Target, a DUF1488 domain-containing protein from Achromobacter: MGAWPQRHIDGFEVECQVIRLDTGMLAIEVAVCRRVAGEFERRWSLPRFVTFEDPGTARRHAELVLSGIVSVDEATGEPRYGIL

Starting design, an 89-residue minibinder: SLKEKAKKIVSSEMSNEEIYDVVYIAVVGDDLGGSFDYEEYKKMSPSQKRTAYQYQKNLQKNASKLSEKEVKEKTEILAKEVKEELGIN

The predicted pose of the binder on its target:
């Protein structure tokens, strides 16, 4: 059982974590890893423009971010968000 | 208040479309218990800002207590009020 929610998308494992910023606020970080031997991992802090004080709210937000990713760019590992 | 936060964000240099987008981001963020960090948003490229907008639309659809229609109406009203209070046409 992983500590954070995960999905398998386009051959990548995608995980959304809650991280604590130097300010004390919480933000979401998206980790994208290619499954083959775990050789490739990129981290994307795209949601820094929205931060949270409450850990429970931040965790729910991380789950929502993960559910909103529709594809992963094969060349860069960048997650792409869709309209569901 | 959300209006005061939006007044710190909106400027006369923004197009009406950009004003709508940033107010939308703030409205959805507030509804979901988050705080919009305009300083981080301001550093973004046009492409990154488009991604941020899509991110917020996705959250609205999946988790907002307000319908898509209600969010649009709230955004339009707030954007109008902010523009009036800042003297932007």
């Amino acid at each position: 059982m992983g500590a954070w929610p995960q999905r398998h998308i386009d051959g990548f494992e995608v995980e959304c974590q809650v991280i604590r910023l130097d300010t004390g606020m919480l933000a979401i970080e998206v980790a994208v890893c290619r499954r083959v031997a775990g050789e490739f991992e990129r981290r994307w802090s795209l949601p820094r423009f929205v931060t949270f004080e409450d850990p429970g709210t931040a965790r729910r937000h991380a789950e929502l971010v993960l559910s909103g990713i529709v594809s992963v760019d094969e060349a860069t590992g960048e997650p792409r968000y869709g309209i569901l | 208040s959300l209006k005061e936060k939006a007044k710190k964000i909106v400027s006369s240099e923004m197009s009406n479309e950009e004003i709508y987008d940033v107010v939308y981001i703030a409205v959805v963020g507030d509804d979901l218990g988050g705080s919009f960090d305009y300083e981080e948003y301001k550093k973004m490229s046009p492409s990154q800002k488009r991604t941020a907008y899509q991110y917020q639309k996705n959250l609205q659809k999946n988790a907002s207590k307000l319908s898509e229609k209600e969010v649009k109406e709230k955004t339009e009203i707030l954007a109008k009020e902010v523009k009036e209070e800042l003297g932007i046409n």

The site combined a target loop running from Pro47 to Phe52, a helix face carrying His61, Leu64 and Val65, and strand residues including Leu46 and Tyr81. In the starting design, several binder side chains gathered around the target's Phe49, a binder loop paired with the target loop through backbone hydrogen bonds, and the binder's fourth helix lay across the rest. All the structures and binding changes here were predicted by computation, and none was measured. Each mutant was made from the current lead and compared with it, beginning with the starting design.

The first mutation was glycine 34 to glutamate, in the binder loop, where the glycine grazed the target's Val50, Thr51 and Phe52. The takeaway was that predicted binding deteriorated. The mutant could not be placed reliably on the target, so its contacts offered no explanation. The loop may have needed glycine's flexibility or small size.

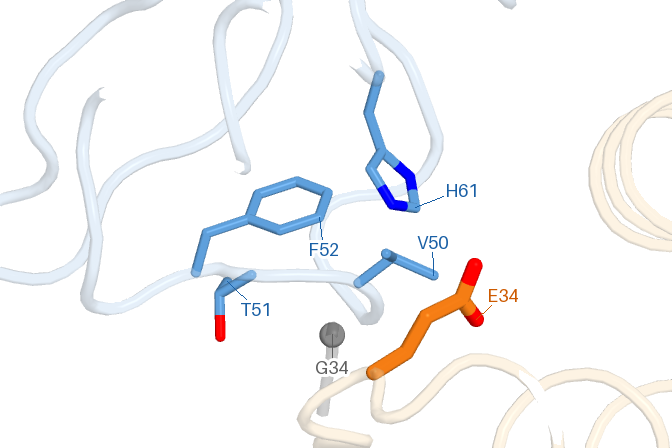
Glycine 34 to glutamate, with the old residue in gray, the new one in orange, and the target's Val50, Thr51, Phe52 and His61 in blue. The close-ups each come from a single predicted structure, whose polar contacts are dashed; the text goes by what most predictions agree on, which may be fewer bonds.

Isoleucine 25 to phenylalanine changed a residue in the binder's second helix that rested against the target's Phe49. With it in place, the binder was predicted to match the current lead, and isoleucine stayed. The new ring also met Phe49, suggesting that either hydrophobic side chain could do this job.

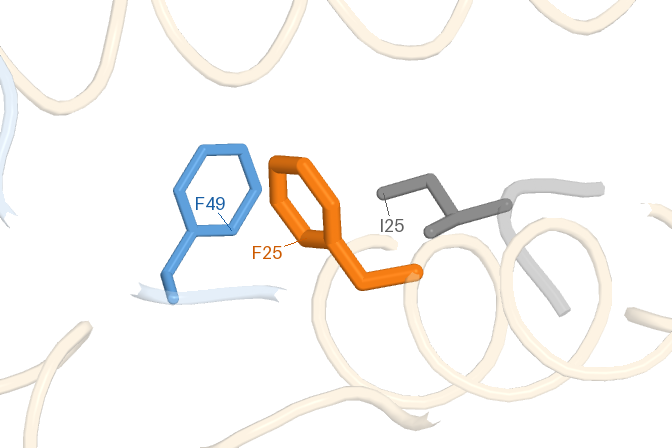
Isoleucine 25 to phenylalanine, beside the target's Phe49.

In the binder's fourth helix, threonine 51 to asparagine replaced a side chain that touched the target's Leu46. The mutation was predicted to improve binding greatly, and this mutant became the current lead. The asparagine lay against the target's Trp44 and Tyr81 and hydrogen-bonded to Glu78 and the backbone of Pro79. Nearby, the binder's Gln54 picked up the target's Tyr81, and the binder's Tyr55 reached the target's Val30. An amide extends farther than threonine's hydroxyl and offers separate donor and acceptor groups, which probably suited the polar atoms among these aromatic rings.

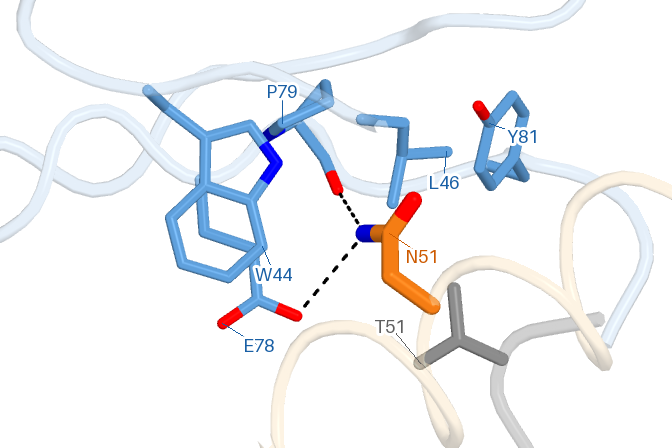
Threonine 51 to asparagine, with the target's Trp44, Leu46, Glu78, Pro79 and Tyr81.

Two turns along that helix came asparagine 58 to phenylalanine, where the asparagine had leaned on the target's Tyr81. In the model, this left the binder better at binding, and it was carried forward alongside Asn51. The ring kept Tyr81 and added the target's Leu64, Val65, Gly68 and Gly82, while the binder's Ser47 met the target's Trp44. Glycines leave room on a surface, and a broad nonpolar ring likely filled that space well enough to outweigh contacts lost by the binder's Glu40 and Gln54.

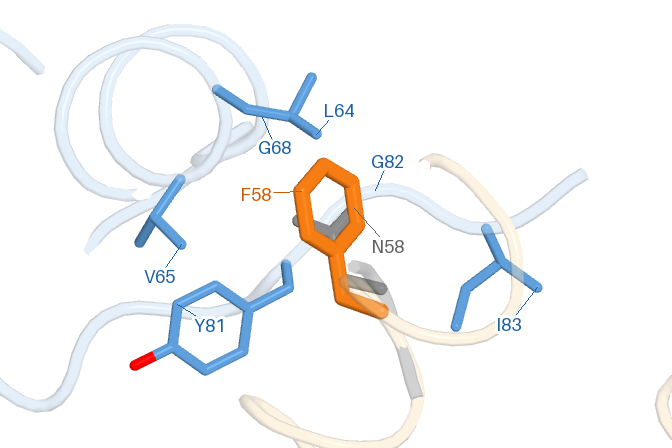
Asparagine 58 to phenylalanine, with the target's Leu64, Val65, Gly68, Tyr81, Gly82 and Ile83.

Tyrosine 55 to methionine fell between those two positions, at a residue touching the target's Val30, Leu46, Phe49, Val65 and Tyr81. Bearing this substitution, the binder was expected to bind less strongly, so tyrosine stayed. Methionine kept most of those neighbours but fell short of Val30. The binder's Phe58 also lost the target's Val65, and a hydrogen bond from the backbone of the binder's Leu32 to the target's His61 disappeared. A slim, flexible chain probably filled the space less well than the ring.

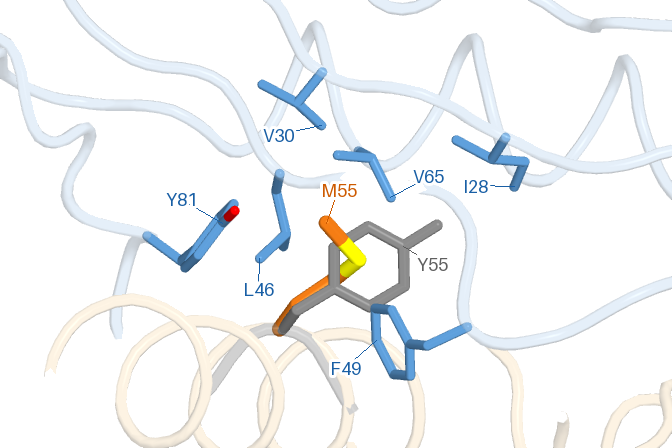
Tyrosine 55 to methionine, with the target's Ile28, Val30, Leu46, Phe49, Val65 and Tyr81.

Next door, glutamine 56 to methionine altered another binder residue bordering the target's Phe49. Here the upshot was that computed binding held steady, and the mutation was not kept. Methionine touched the target's Val50 as well as Phe49, and other binder residues gained contacts around Phe49 and Leu46, though the binder's Ser47 left the target's Trp44. The gains were apparently either minor or offset.

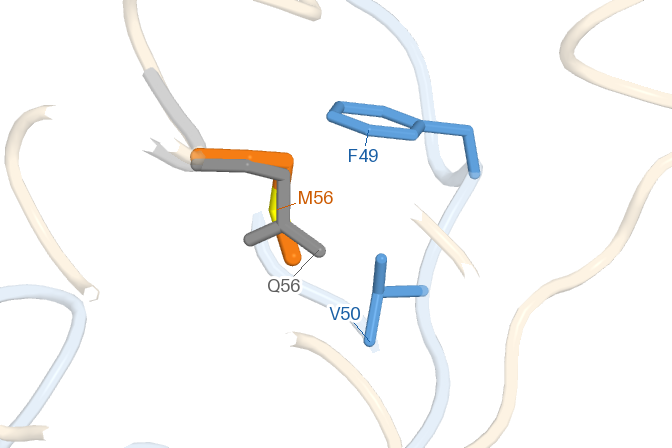
Glutamine 56 to methionine, with the target's Phe49 and Val50.

Phenylalanine 58 to leucine revisited the binder ring that spanned the target's Leu64, Val65, Gly68, Tyr81 and Gly82. With leucine there, the binder was predicted to underperform the current lead, which kept its phenylalanine. Leucine reached only Gly68 and Tyr81. Together with the earlier asparagine, this suggested that the patch called for the breadth of a ring as well as nonpolar character.

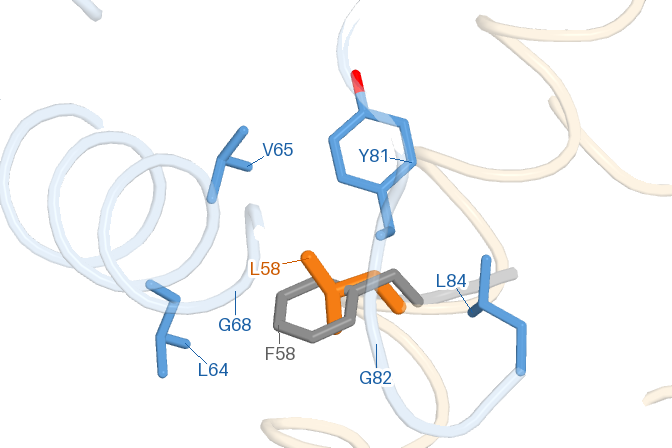
Phenylalanine 58 to leucine, with the target's Leu64, Val65, Gly68, Tyr81, Gly82 and Leu84.

In the binder's third helix, tyrosine 41 to glutamine replaced a residue that only brushed the target's Phe49. The mutation was predicted to impair binding severely and was dropped. Glutamine brushed Phe49 too, so direct contacts did not explain the size of the effect. Elsewhere, the binder's Leu32 lost its backbone hydrogen bond to the target's His61, and the binder's Ser47 lost the target's Trp44. The tyrosine may have helped hold the binder's own shape.

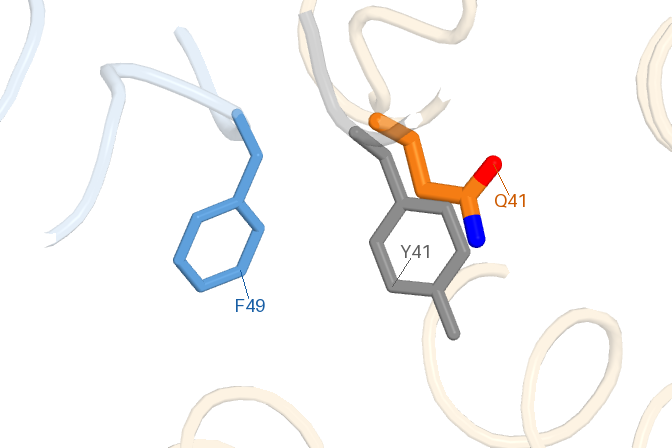
Tyrosine 41 to glutamine, near the target's Phe49.

Serine 35 to threonine changed a binder loop residue whose backbone hydrogen-bonded to the target's Thr51. In the model, the binder came out no better or worse at binding, and serine stayed. Threonine preserved the backbone-to-backbone bond, though a further hydrogen bond to Thr51 dropped out. The main-chain pairing was probably what mattered.

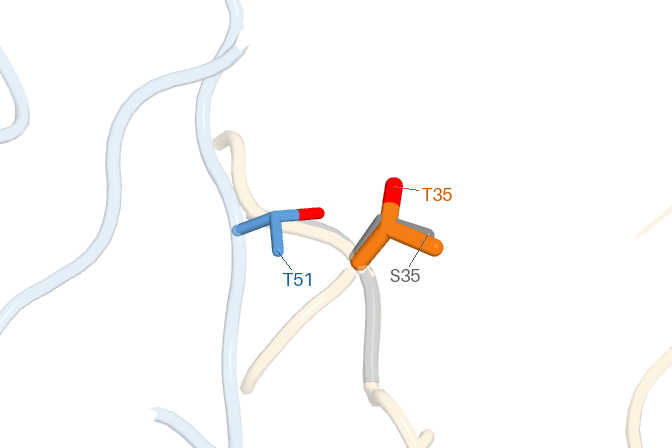
Serine 35 to threonine, beside the target's Thr51.

Glycine 29 to alanine added a methyl group in the binder's second helix, at a spot with no consistent contact with the target. This rendered the modelled binder stickier, and Ala29 joined Asn51 and Phe58 in the current lead. The alanine settled against the target's Val50. That small hydrophobic contact was a plausible cause, and alanine's greater preference for helices may also have helped.

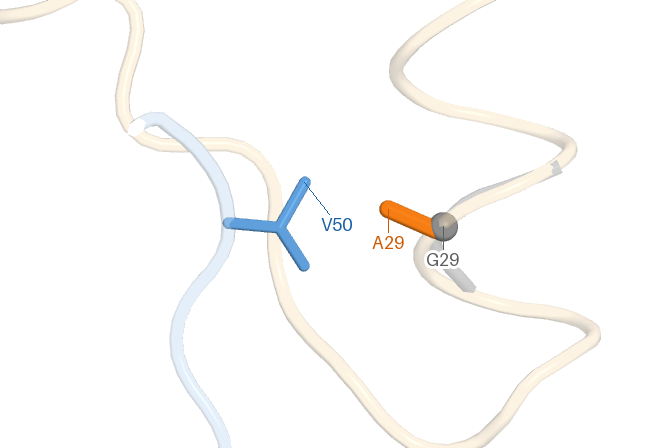
Glycine 29 to alanine, with the target's Val50.

Back in the fourth helix, alanine 52 to leucine enlarged a binder residue sitting against the target's Phe49. Carrying leucine, the binder was predicted to bind far less strongly, and alanine stayed. Leucine still touched Phe49, but contacts shifted across the interface. Although some formed, the binder's Leu32 came off the target's His61, its Met44 left the target's Leu46, and its Ser35 lost a hydrogen bond to the target's Thr51. The extra bulk likely changed how the whole binder was seated.

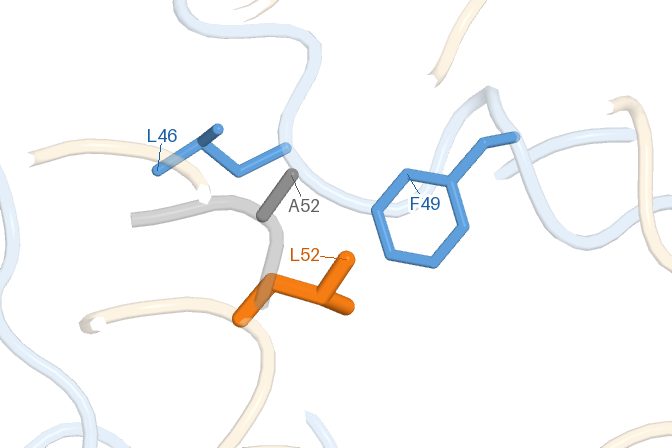
Alanine 52 to leucine, with the target's Leu46 and Phe49.

Aspartate 37 to tyrosine involved a binder loop residue that both touched the target's Phe49 and paired with its backbone. The result was that predicted binding held level, leaving the current lead unchanged. Tyrosine kept both interactions and reached the target's Leu21 and Thr51, while the binder's Leu59 lost the target's His61. As at position 35, the backbone seemed to matter more than the side chain.

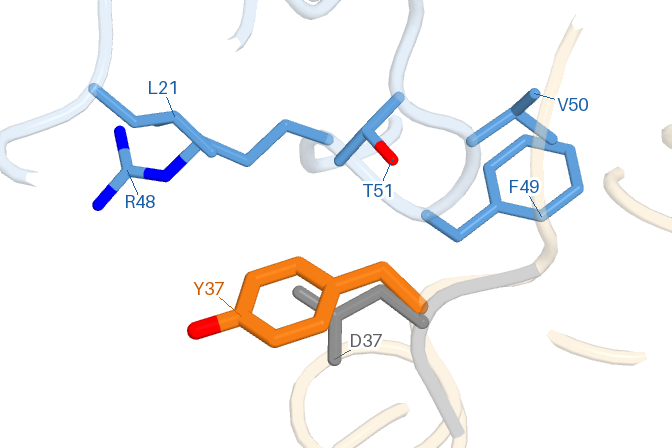
Aspartate 37 to tyrosine, with the target's Leu21, Arg48, Phe49, Val50 and Thr51.

Leucine 32 to histidine swapped a residue of the binder's second helix that nestled against the target's His61. With histidine in place, computed binding fell far short of the current lead, and the mutant was set aside. The new side chain only skimmed the target's Phe52, Thr57 and His61. The binder's Tyr55 engaged His61 instead, and its Phe58 lost the target's Val65. A flat, more polar ring apparently could not reproduce leucine's fit.

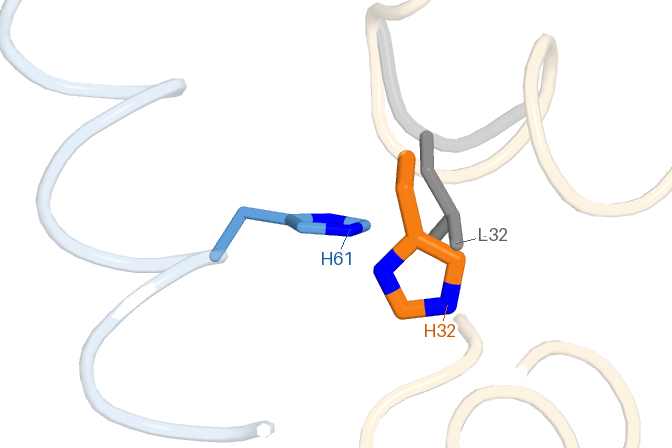
Leucine 32 to histidine, beside the target's His61.

Serine 35 to asparagine returned to the binder loop residue hydrogen-bonded to the target's Thr51. It had no appreciable effect on predicted binding and was not carried forward. Asparagine retained the backbone pairing while losing the additional bond to Thr51, again pointing to a position that worked through its main chain.

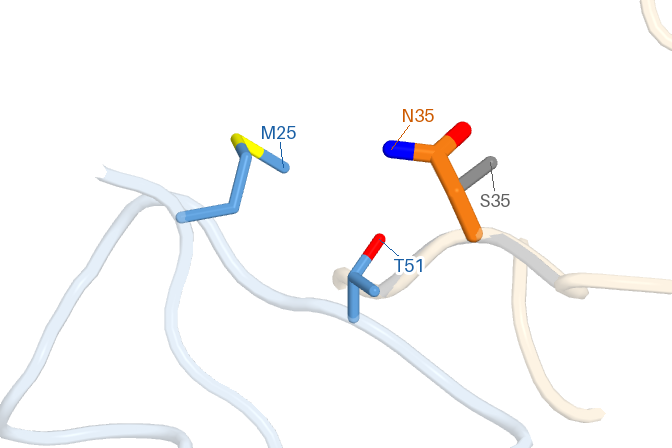
Serine 35 to asparagine, with the target's Met25 and Thr51.

Serine 35 to threonine then came up again, now in a binder carrying Ala29, with the serine still bonded to the target's Thr51. The model had it binding neither better nor worse, so serine remained. This time threonine kept the additional hydrogen bond as well as the backbone pairing. Since the outcome was similar with or without that bond, it probably contributed little.

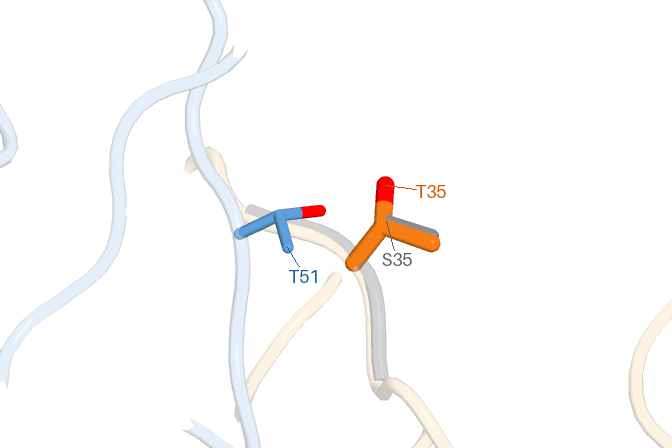
Serine 35 to threonine in the Ala29 background, with the target's Thr51.

Phenylalanine 36 to valine shortened the neighbouring binder loop residue, whose ring lay against the target's Phe49. This made the binder less sticky in the prediction, and phenylalanine stayed. Valine made only glancing contact with the target's Phe49 and Val50, and the binder's Met44 lost the target's Leu46. Unlike the residues on either side, this one seemed to depend on its side chain, with valine too short to replace the ring.

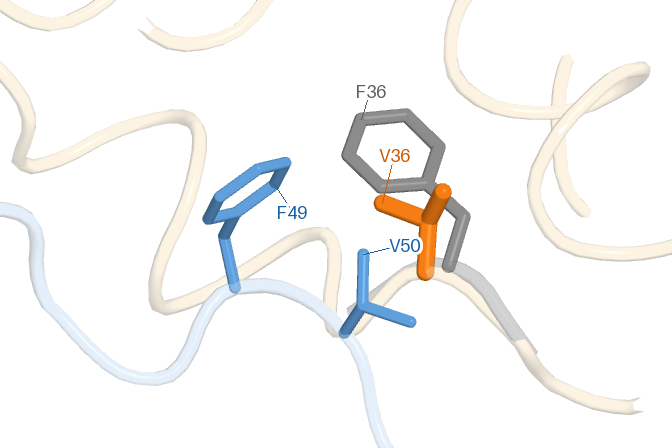
Phenylalanine 36 to valine, with the target's Phe49 and Val50.

Alanine 52 to phenylalanine put a ring where the binder's methyl group had met the target's Phe49. With this substitution, the binder was expected to bind much less strongly, and it was not kept. The ring touched Phe49, but the binder's Ile25 no longer did. The binder's Met44 also lost the target's Pro47, and its Gln48 lost a hydrogen bond to the backbone of the target's Ser45. As with leucine, the likely trouble was too much volume in a tight space.

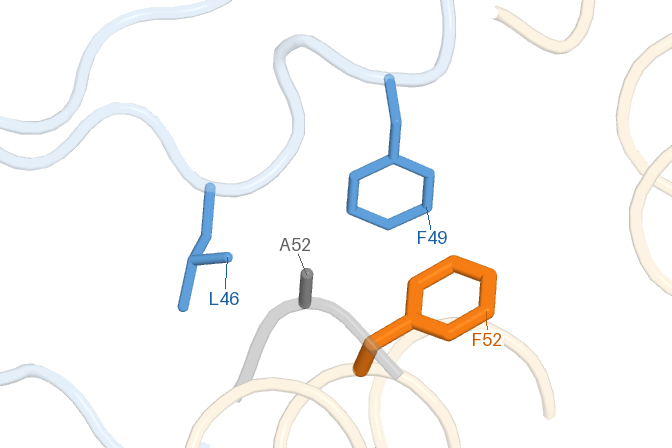
Alanine 52 to phenylalanine, with the target's Leu46 and Phe49.

Leucine 32 to phenylalanine changed the binder side chain resting on the target's His61 once more. The verdict was that predicted binding deteriorated sharply, and leucine stayed. The ring only grazed the target's Phe52 and Thr57. Just as with histidine, the binder's Tyr55 took up His61 and its Phe58 lost the target's Val65. A polar ring and a nonpolar one behaved alike, so shape was a likelier cause than polarity.

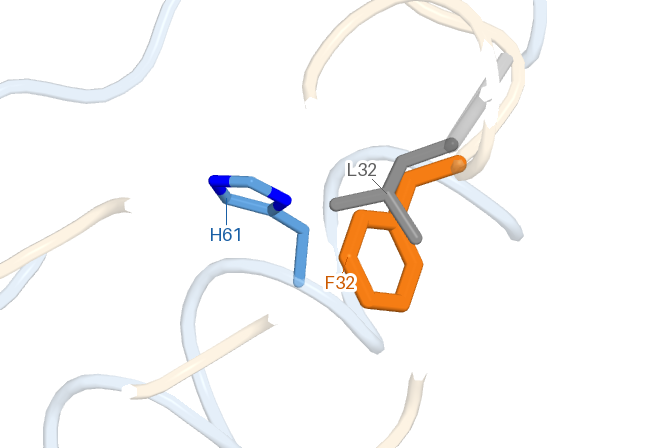
Leucine 32 to phenylalanine, beside the target's His61.

The best design overall combined threonine 51 to asparagine, asparagine 58 to phenylalanine and glycine 29 to alanine. It was predicted to bind far better than the starting design, and its interface was modelled with confidence.

Final design: SLKEKAKKIVSSEMSNEEIYDVVYIAVVADDLGGSFDYEEYKKMSPSQKRNAYQYQKFLQKNASKLSEKEVKEKTEILAKEVKEELGIN

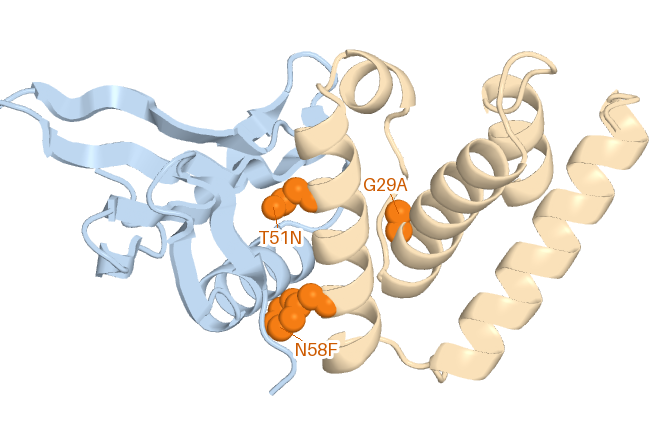
The whole final complex, with the target in pale blue, the binder in pale orange and the side chains that differ from the start as orange spheres.

For this target, the predictions favored a fourth helix matched to the changing chemistry beneath it. That meant an amide at binder position 51, hydrogen-bonding to the target's Glu78, Tyr81 and Pro79 backbone. It also meant aromatic rings at binder positions 55 and 58, with tyrosine reaching the target's Val30 and phenylalanine covering the patch around the target's Leu64, Gly68 and Tyr81. Around the target's Phe49 and Val50, they favored a binder with phenylalanine at 36, tyrosine at 41, and alanine at both 29 and 52. Binder position 32 did best with leucine against the target's His61.

Binder positions 35 and 37 tolerated the substitutions tried, all of which preserved the backbone pairing, and positions 25 and 56 accepted a hydrophobic alternative without predicted gain. The changes to avoid, by these predictions, were bulk at 52, rings at 32, glutamate in place of the loop glycine at 34, and smaller non-aromatic replacements for the rings at 36, 41, 55 and 58.